# Nanobody Variants Against a Bacterial ArsR-Type Protein

The target is a bacterial HTH arsR-type domain-containing protein: MTIEQLAASDEQRVRIFKALADPTRLQIIRTLKGSRTELNCGEIGERCEASKSNASYHFRTLREAGLILVRKEAQTKYIQLHYETFDTYLPGFLDSL

The starting binder is a nanobody (VHH): EVQLLESGGGLVQPGGSLRLSCAASGFTFSHAALSWVRQAPGKGPEWVSGIQGRNDGTYYADSVKGRFTISRDNSKNTLYLQMNSLRAEDTAVYYCAKEIPGQGENFGGAYRGQGTLVTVSS

Predicted structure:
Amino acid sequence: MTIEQLAASDEQRVRIFKALADPTRLQIIRTLKGSRTELNCGEIGERCEASKSNASYHFRTLREAGLILVRKEAQTKYIQLHYETFDTYLPGFLDSL
Amino acid sequence: EVQLLESGGGLVQPGGSLRLSCAASGFTFSHAALSWVRQAPGKGPEWVSGIQGRNDGTYYADSVKGRFTISRDNSKNTLYLQMNSLRAEDTAVYYCAKEIPGQGENFGGAYRGQGTLVTVSS
């Protein structure tokens, strides 16, 4: 791994840690971990008791850190965990949560 | 580097079937979320189907549910799309896609191959 690849990897790690440093975002991840299917943004907001205005911010923060995948179909956004990111940067984290 | 190579396209009559393949390398295949995206002539890209890593959840656009089946073989690093009951509106170039973390929605920033053409015509 080159010095440039290491620096890029640390930037991604920092982005991930910043995204996880919030109780609401941790609860969003727990909610998604417990689901066997995609959840829409409304379902997640209600289960996590997040305000509607704050939910979009939280989803964007998680998406930009690569922790969730977002699929838009018509007017609905569906959310699921991005397991590759967790397995690459945080092995074992989901099991401990 | 991520590499994706689609194959299996061709000319088929309405009601027919095809199976598309996507050979993948350059990443841990079994952990990755992967999808099929298609682009009809003169139209923008349309997400068709996706498969989640580790837990192997599968997802489909409403336009293909019940007709298409996504699957993968982790031992061969190969993603598949079984397409049945094909219709003229399924005519498109089909791409295998891998998400780039943090990039947009609906796989807009995804890695993809060169595509394979499926033509459904009498």

The site spans target strands carrying L69, V70, R71, E73, Q80 and L81, the loop residue H82, and helical residues including R63, Y83, E84, T85 and D87. It mixes nonpolar surface with charges of both signs. Numbering is sequential along each chain and follows no antibody scheme.

All structures and binding effects are computed rather than measured. Each candidate is made from and compared with the working design, the best so far.

## 1. K98Q and G102A

In the binder's CDR3, K98 forms a salt bridge with target E84, while G102 grazes target R63, E64 and G66. Mutating both leaves predicted binding about the same. The bridge disappears and A102 finds no steady partner, but binder P101 gains packing on target G66 and L69, which may compensate. Neither mutation is kept.

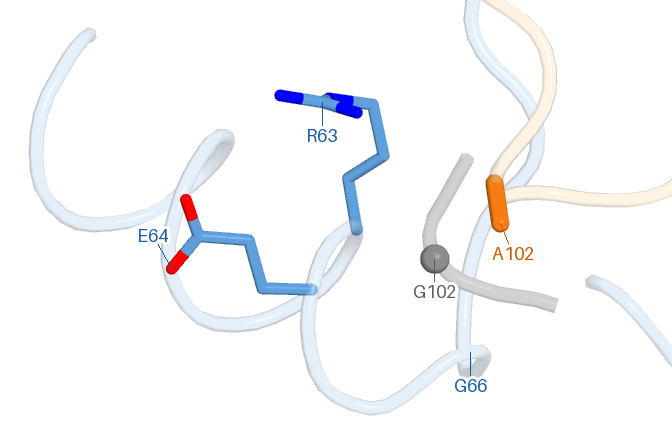
G102A near target R63, E64 and G66, with the old side chain gray, the new one orange and target residues blue. Throughout, dashed lines are the polar contacts of just the one model drawn; the text counts only contacts that most of the models share.

## 2. A32K and R54H

Binder A32 in CDR1 lightly contacts target E84, and R54 in CDR2 rests on target Y83 and pairs with target D87. The candidate is expected to be a weaker binder. It cannot be placed reliably on the target, so contacts offer no explanation, although mostly neutral histidine is a poor substitute for arginine in a salt bridge.

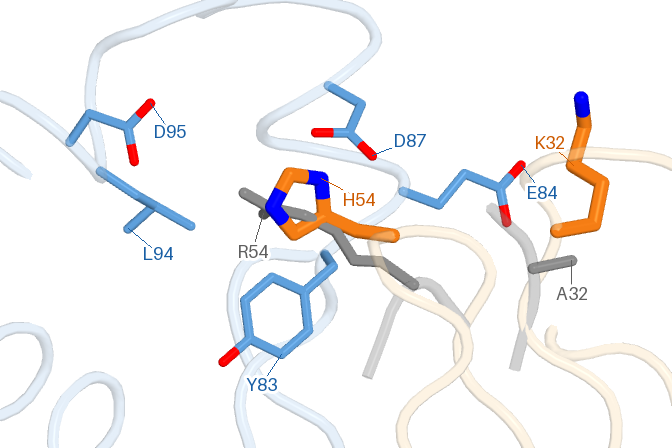
R54H and A32K with target Y83, E84, D87, L94 and D95.

## 3. Q52D and R54I

Here R54 changes alongside its CDR2 neighbor Q52, which hydrogen-bonds to target Q80 and the target L81 backbone. The pair is predicted to destabilize the complex. No dependable pose emerges. The shorter aspartate may miss glutamine's partners, and isoleucine cannot pair with target D87, but their effects cannot be separated.

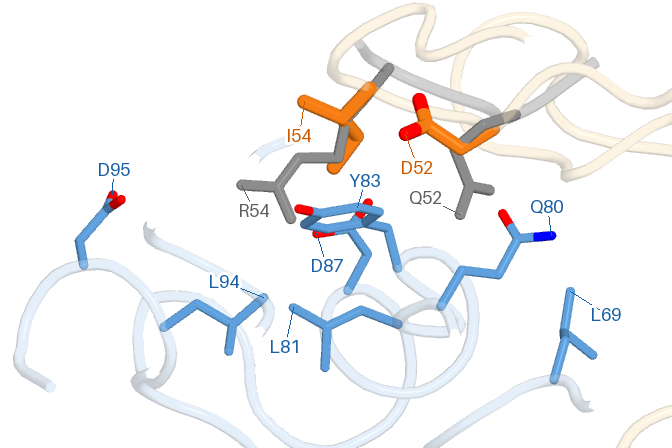
Q52D and R54I with target L69, Q80, L81, Y83 and D87.

## 4. G104Y

G104 in the binder's CDR3 only brushes target R63. With tyrosine there, the candidate is expected to bind about equally well and is not retained. The ring makes the same marginal contact, suggesting that the added bulk finds little to pack against.

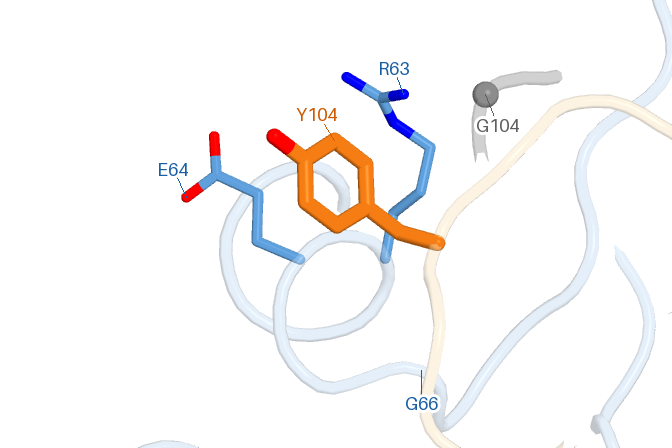
G104Y near target R63, E64 and G66, with the old binder overlaid on the new pose.

## 5. E105A

Binder E105, also in CDR3, lies against target V70 and forms a salt bridge with target K77. Trimming it to alanine is predicted to stabilize the complex, and E105A enters the working design.

A105 makes only faint contacts, and binder N106 loses its hold on target V70, R71 and K72. In exchange, binder P101 packs against target E84, and the G102 backbone hydrogen-bonds to target T85. The smaller residue may let the loop settle toward this helix, a gain that could outweigh an exposed salt bridge.

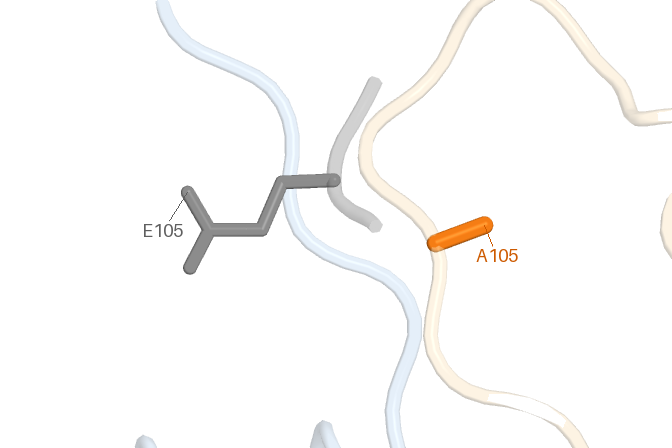
E105A, with the old binder overlaid on the new pose and no target residue close enough to draw.

## 6. G104S and A105Y

Binder G104 now skims target R63, E64 and G66, and A105 skims target R63 and V70. Enlarging both gives what is expected to be a weaker binder. Y105 contacts target V70 and R71 and makes a backbone hydrogen bond with the former. However, the pose moves and binder Q52 loses its bond to target L81, so the local gain may come at CDR2's expense.

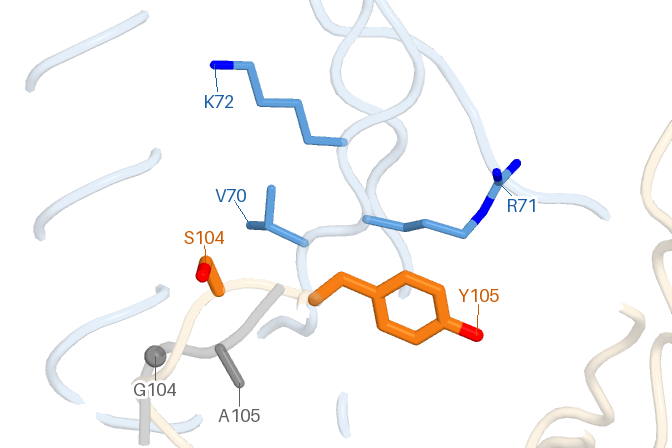
A105Y and G104S with target V70, R71 and K72, the old binder overlaid on the new pose.

## 7. N106D

In the working design, CDR3 residue N106 has only slight contact with target R63 and V70. Aspartate leaves the predicted stability of the complex essentially unchanged, and the working design stands. D106 does form a salt bridge with target R63, but the cost of stripping water from the charges may cancel the benefit.

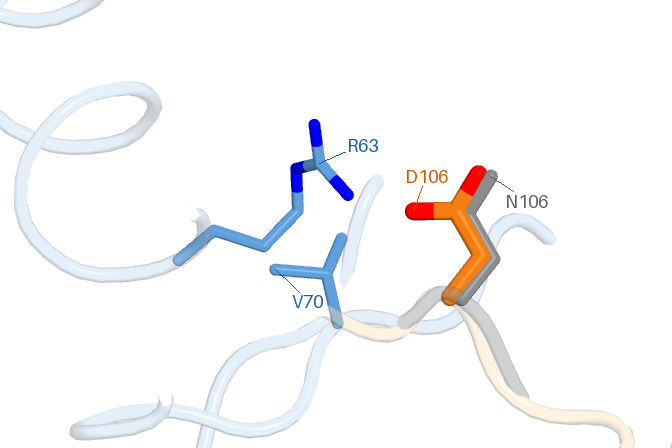
N106D with target R63 and V70.

## 8. H31R and N55E

Binder H31 in CDR1 grazes target E84 and D87. N55 in CDR2 rests on target Y83 and bonds through its backbone to target R36. This candidate is expected to be a stronger binder, and both mutations are carried forward.

R31 packs against target E84, while E55 keeps only a faint contact with target R36. Each new charge lies near an opposite one, which may help even without a salt bridge, though neither mutation can be credited alone.

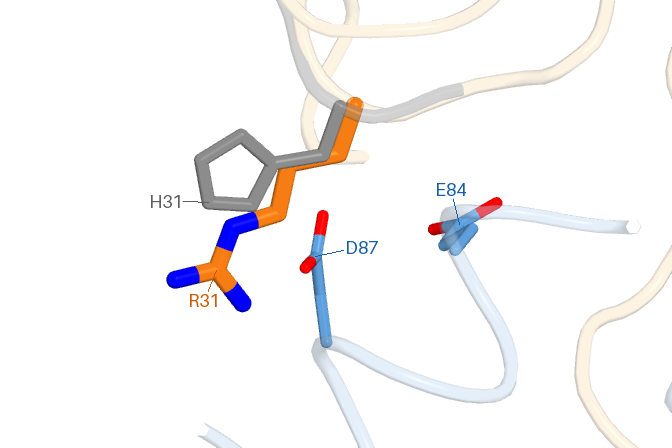
H31R with target E84 and D87.

## 9. A32K and G53I

Binder A32 and G53 sit just within reach of target E84 and Y83, respectively. Replacing them is predicted to destabilize the complex. Both larger side chains pack against those same partners, and binder R31 moves from target E84 to target Y83 and D87. The added contacts do not explain the result; crowding within CDR1 and CDR2 is one possibility.

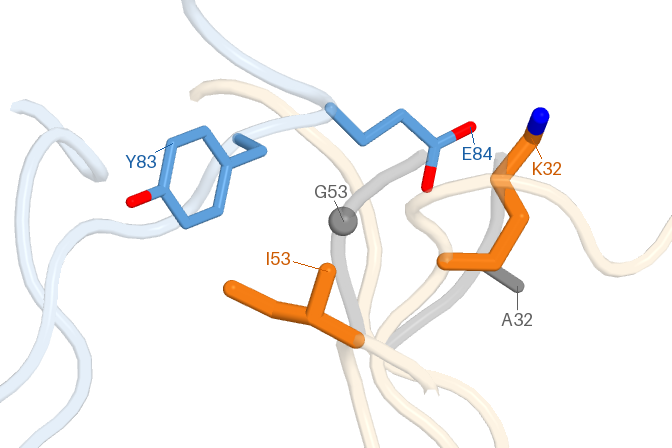
A32K and G53I with target Y83 and E84.

## 10. E99P and N106D

In the binder's CDR3, E99 lies against target L69, and N106 now hydrogen-bonds to target R63. Together the mutations are predicted to stabilize the complex, and both join the working design.

P99 contacts target L69 and H82, and D106 forms a salt bridge with target R63. Proline plausibly suits leucine better than a carboxylate does, and may stiffen the loop. The neutral result for N106D alone points toward a role for proline, although that comparison used an earlier background.

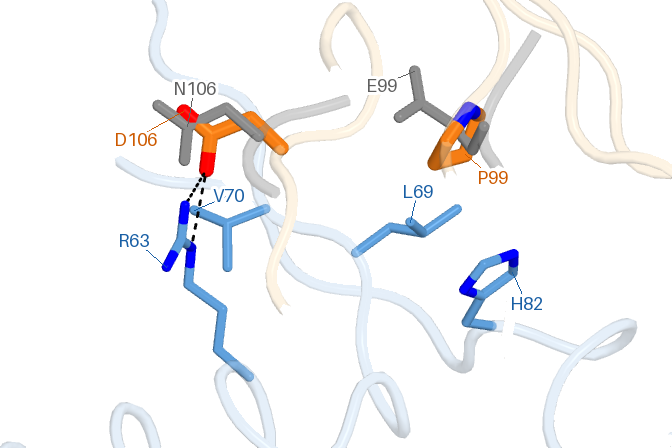
E99P and N106D with target R63, L69, V70 and H82.

## 11. P99Y and G104N

Binder P99 sits against target L69 and H82, while G104 brushes target R63, E64 and G66. The resulting candidate is expected to be a much weaker binder. Y99 retains only target L69, binder D106 loses its salt bridge, and binder F107 loses a backbone hydrogen bond with target V70. Replacing a proline and a glycine together probably alters the loop shape that supports these contacts.

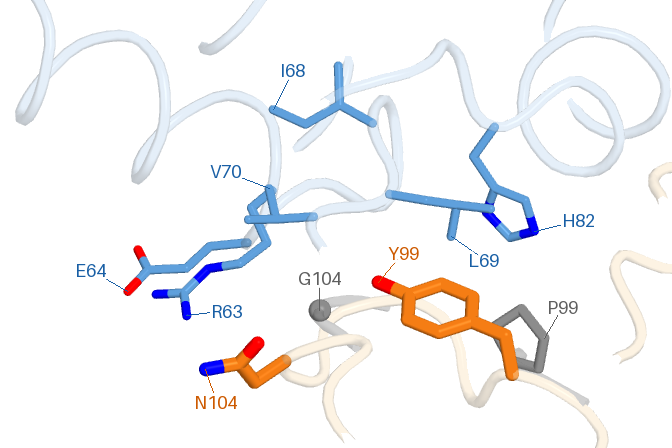
P99Y and G104N with target R63, E64, I68, L69, V70 and H82.

## 12. P101M and D106K

Binder P101 rests on target E84, and D106 pairs with target R63. These mutations are predicted to destabilize the complex greatly. M101 reaches target E84 and T88, but K106 has no lasting contact, and binder F107 loses its interactions with target L69 and V70. Repulsion between lysine and target R63 is a likely contributor, though removing the proline may also matter.

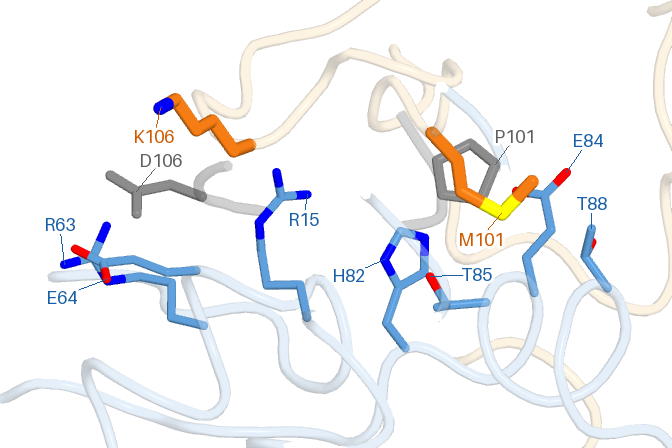
P101M and D106K with target R63, H82, E84, T85 and T88.

## 13. I100P and G109L

Neither CDR3 position offers much direct contact: binder I100 grazes target H82, and G109 has no steady partner. The candidate is expected to be a far weaker binder. The new residues engage the target no more than the old, yet the backbone bond between binder F107 and target V70 is again lost. This suggests an indirect effect on loop conformation.

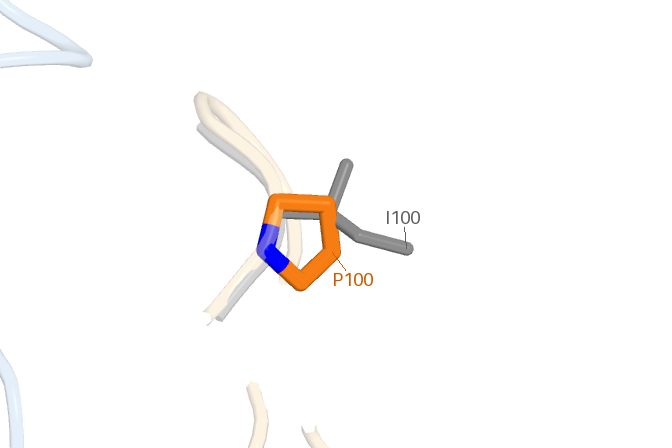
I100P, with no target residue close enough to draw.

## 14. Q52N and G102T

Binder Q52 hydrogen-bonds to target Q80 and to the target backbone at L81 and Y83, while the G102 backbone bonds to target T85. A weaker binder is expected from this pair. Both new residues make only glancing contacts, and the nanobody shifts, bringing its R54 to target K33 and S35. Asparagine may be too short for glutamine's bonds, and branched threonine may fit poorly in place of glycine.

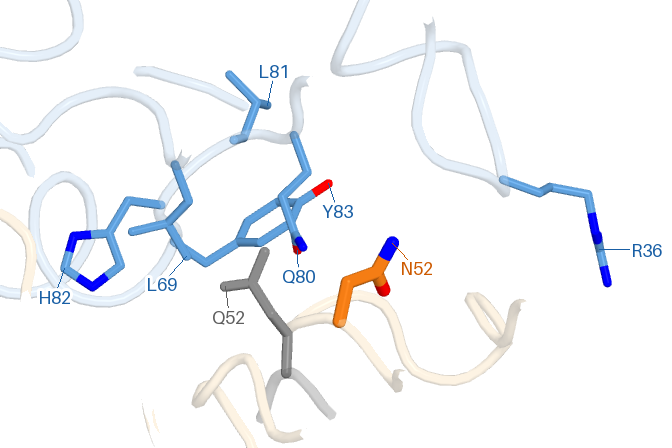
Q52N with target R36, L69, Q80, L81, H82 and Y83.

## 15. R31H and Q52M

Binder R31 now packs against target D87, and Q52 holds the hydrogen bonds just described. Changing both is predicted neither to stabilize nor to destabilize the complex appreciably, so the working design stays. H31 hydrogen-bonds to target D87, and M52 lies against target R36, T37, E38 and Q80. That packing, with a new backbone bond from binder G53 to target Q80, may replace what is lost.

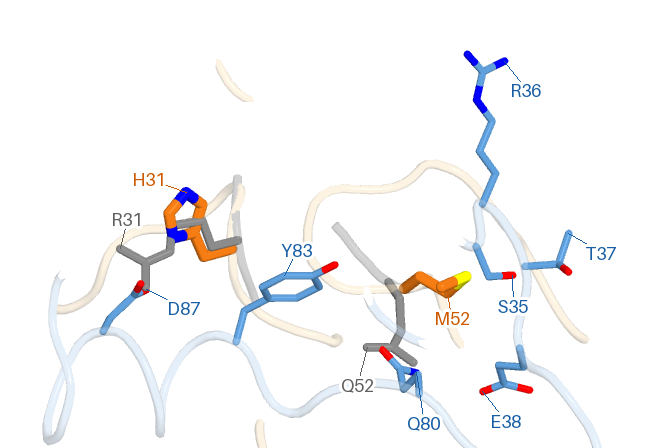
Q52M and R31H with target R36, T37, E38, Q80 and D87, the old binder overlaid on the new pose.

## 16. R31H

This candidate changes only binder R31, which rests on target D87. The mutation is predicted to destabilize the complex severely. H31 still contacts and hydrogen-bonds to that aspartate, but the pose changes, and binder Q52 loses interactions with target Q80, L81 and Y83. Arginine may help maintain the orientation that Q52 needs in this background, whereas M52 in candidate 15 apparently tolerates histidine by packing differently.

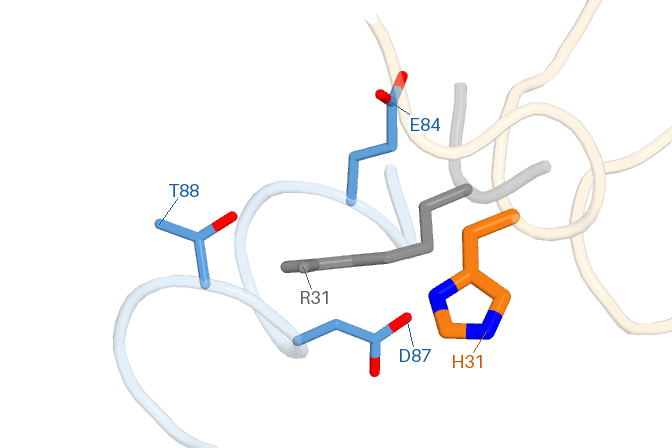
R31H with target E84, D87 and T88.

## 17. F107L

F107 in the binder's CDR3 lies across target L69, R71 and Q80 and shares a backbone hydrogen bond with target V70. With leucine, the nanobody is expected to be a much weaker binder. L107 makes no persistent contact, the binder moves, and its Q52 loses its bonds to target Q80 and L81. The broad aromatic ring probably anchors CDR3 on the strands in a way that a smaller hydrophobic group cannot.

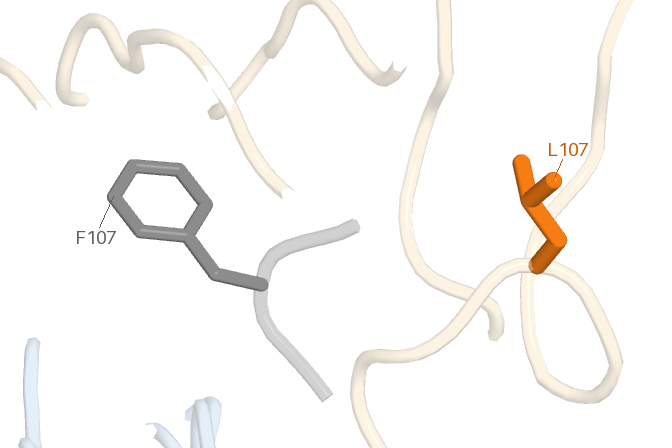
F107L, with the old binder overlaid on the new pose and no target residue near enough to show.

## 18. R31Q and G102R

Binder R31 contacts target D87, and G102 bonds through its backbone to target T85. The two mutations are predicted to destabilize the complex sharply. The modelled placement is too uncertain to assign contacts. Losing arginine near the acidic helix and adding bulk at position 102 are both plausible causes.

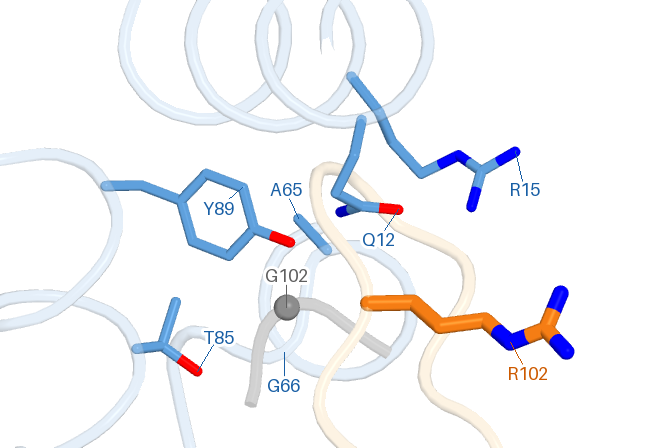
G102R laid onto the earlier design's pose, with target Q12, R15, A65, G66, T85 and Y89.

## 19. G102Q

Here binder G102, with its backbone bond to target T85, is replaced alone. The expected result is a far weaker binder. Q102 instead bonds through its backbone to target R63 and packs against target E64, while the shifted pose costs binder Q52 its bonds to target Q80 and L81. There appears to be little room here: alanine is tolerated in the starting background, but every candidate with a larger residue fares worse.

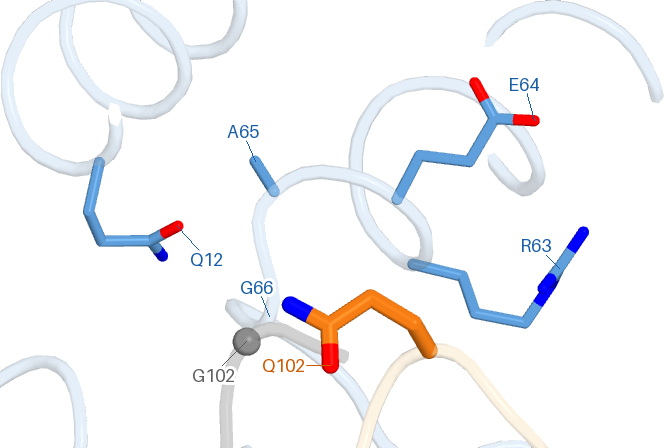
G102Q with target Q12, R63, E64, A65 and G66, the old binder overlaid on the new pose.

## What the predictions favor

The best design overall is candidate 10: EVQLLESGGGLVQPGGSLRLSCAASGFTFSRAALSWVRQAPGKGPEWVSGIQGREDGTYYADSVKGRFTISRDNSKNTLYLQMNSLRAEDTAVYYCAKPIPGQGADFGGAYRGQGTLVTVSS

It carries H31R, N55E, E99P, E105A and N106D and is expected to be a much stronger binder than the start, although its interface is predicted with only moderate confidence.

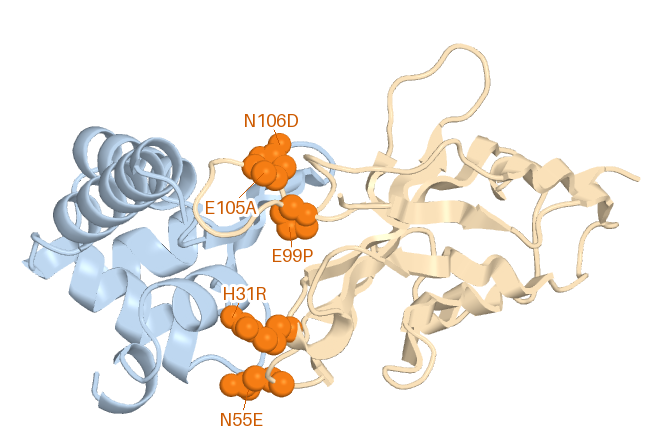
The final complex, with the target pale blue, the binder pale orange and side chains that differ from the start as orange spheres.

Single mutations give the clearest evidence. The predictions favor aromatic F107 against target L69, R71 and Q80, glycine at binder position 102 beside target T85, and R31 by the acidic helix bearing target D87. They also prefer alanine to glutamate at binder position 105.

Paired mutations support, less directly, binder P99 against target L69 and H82, and acidic D106 opposite target R63. Binder position 52 seems to suit a side chain of glutamine's length, either Q52 for hydrogen bonds or, alongside H31, M52 for packing. Binder R54 and E55 rest on target Y83, with W47 and Y59 extending the interface to target R71 and Q80.

The predictions disfavor bulk at binder position 102 and leucine at 107 and, more tentatively, shorter residues at 52, a positive charge at 106 and mutations likely to reshape CDR3. Extra contacts are a poor guide in themselves, since several candidates that gain them are expected to bind more weakly while losing the hydrogen bonds of binder Q52 or the backbone bond between binder F107 and target V70.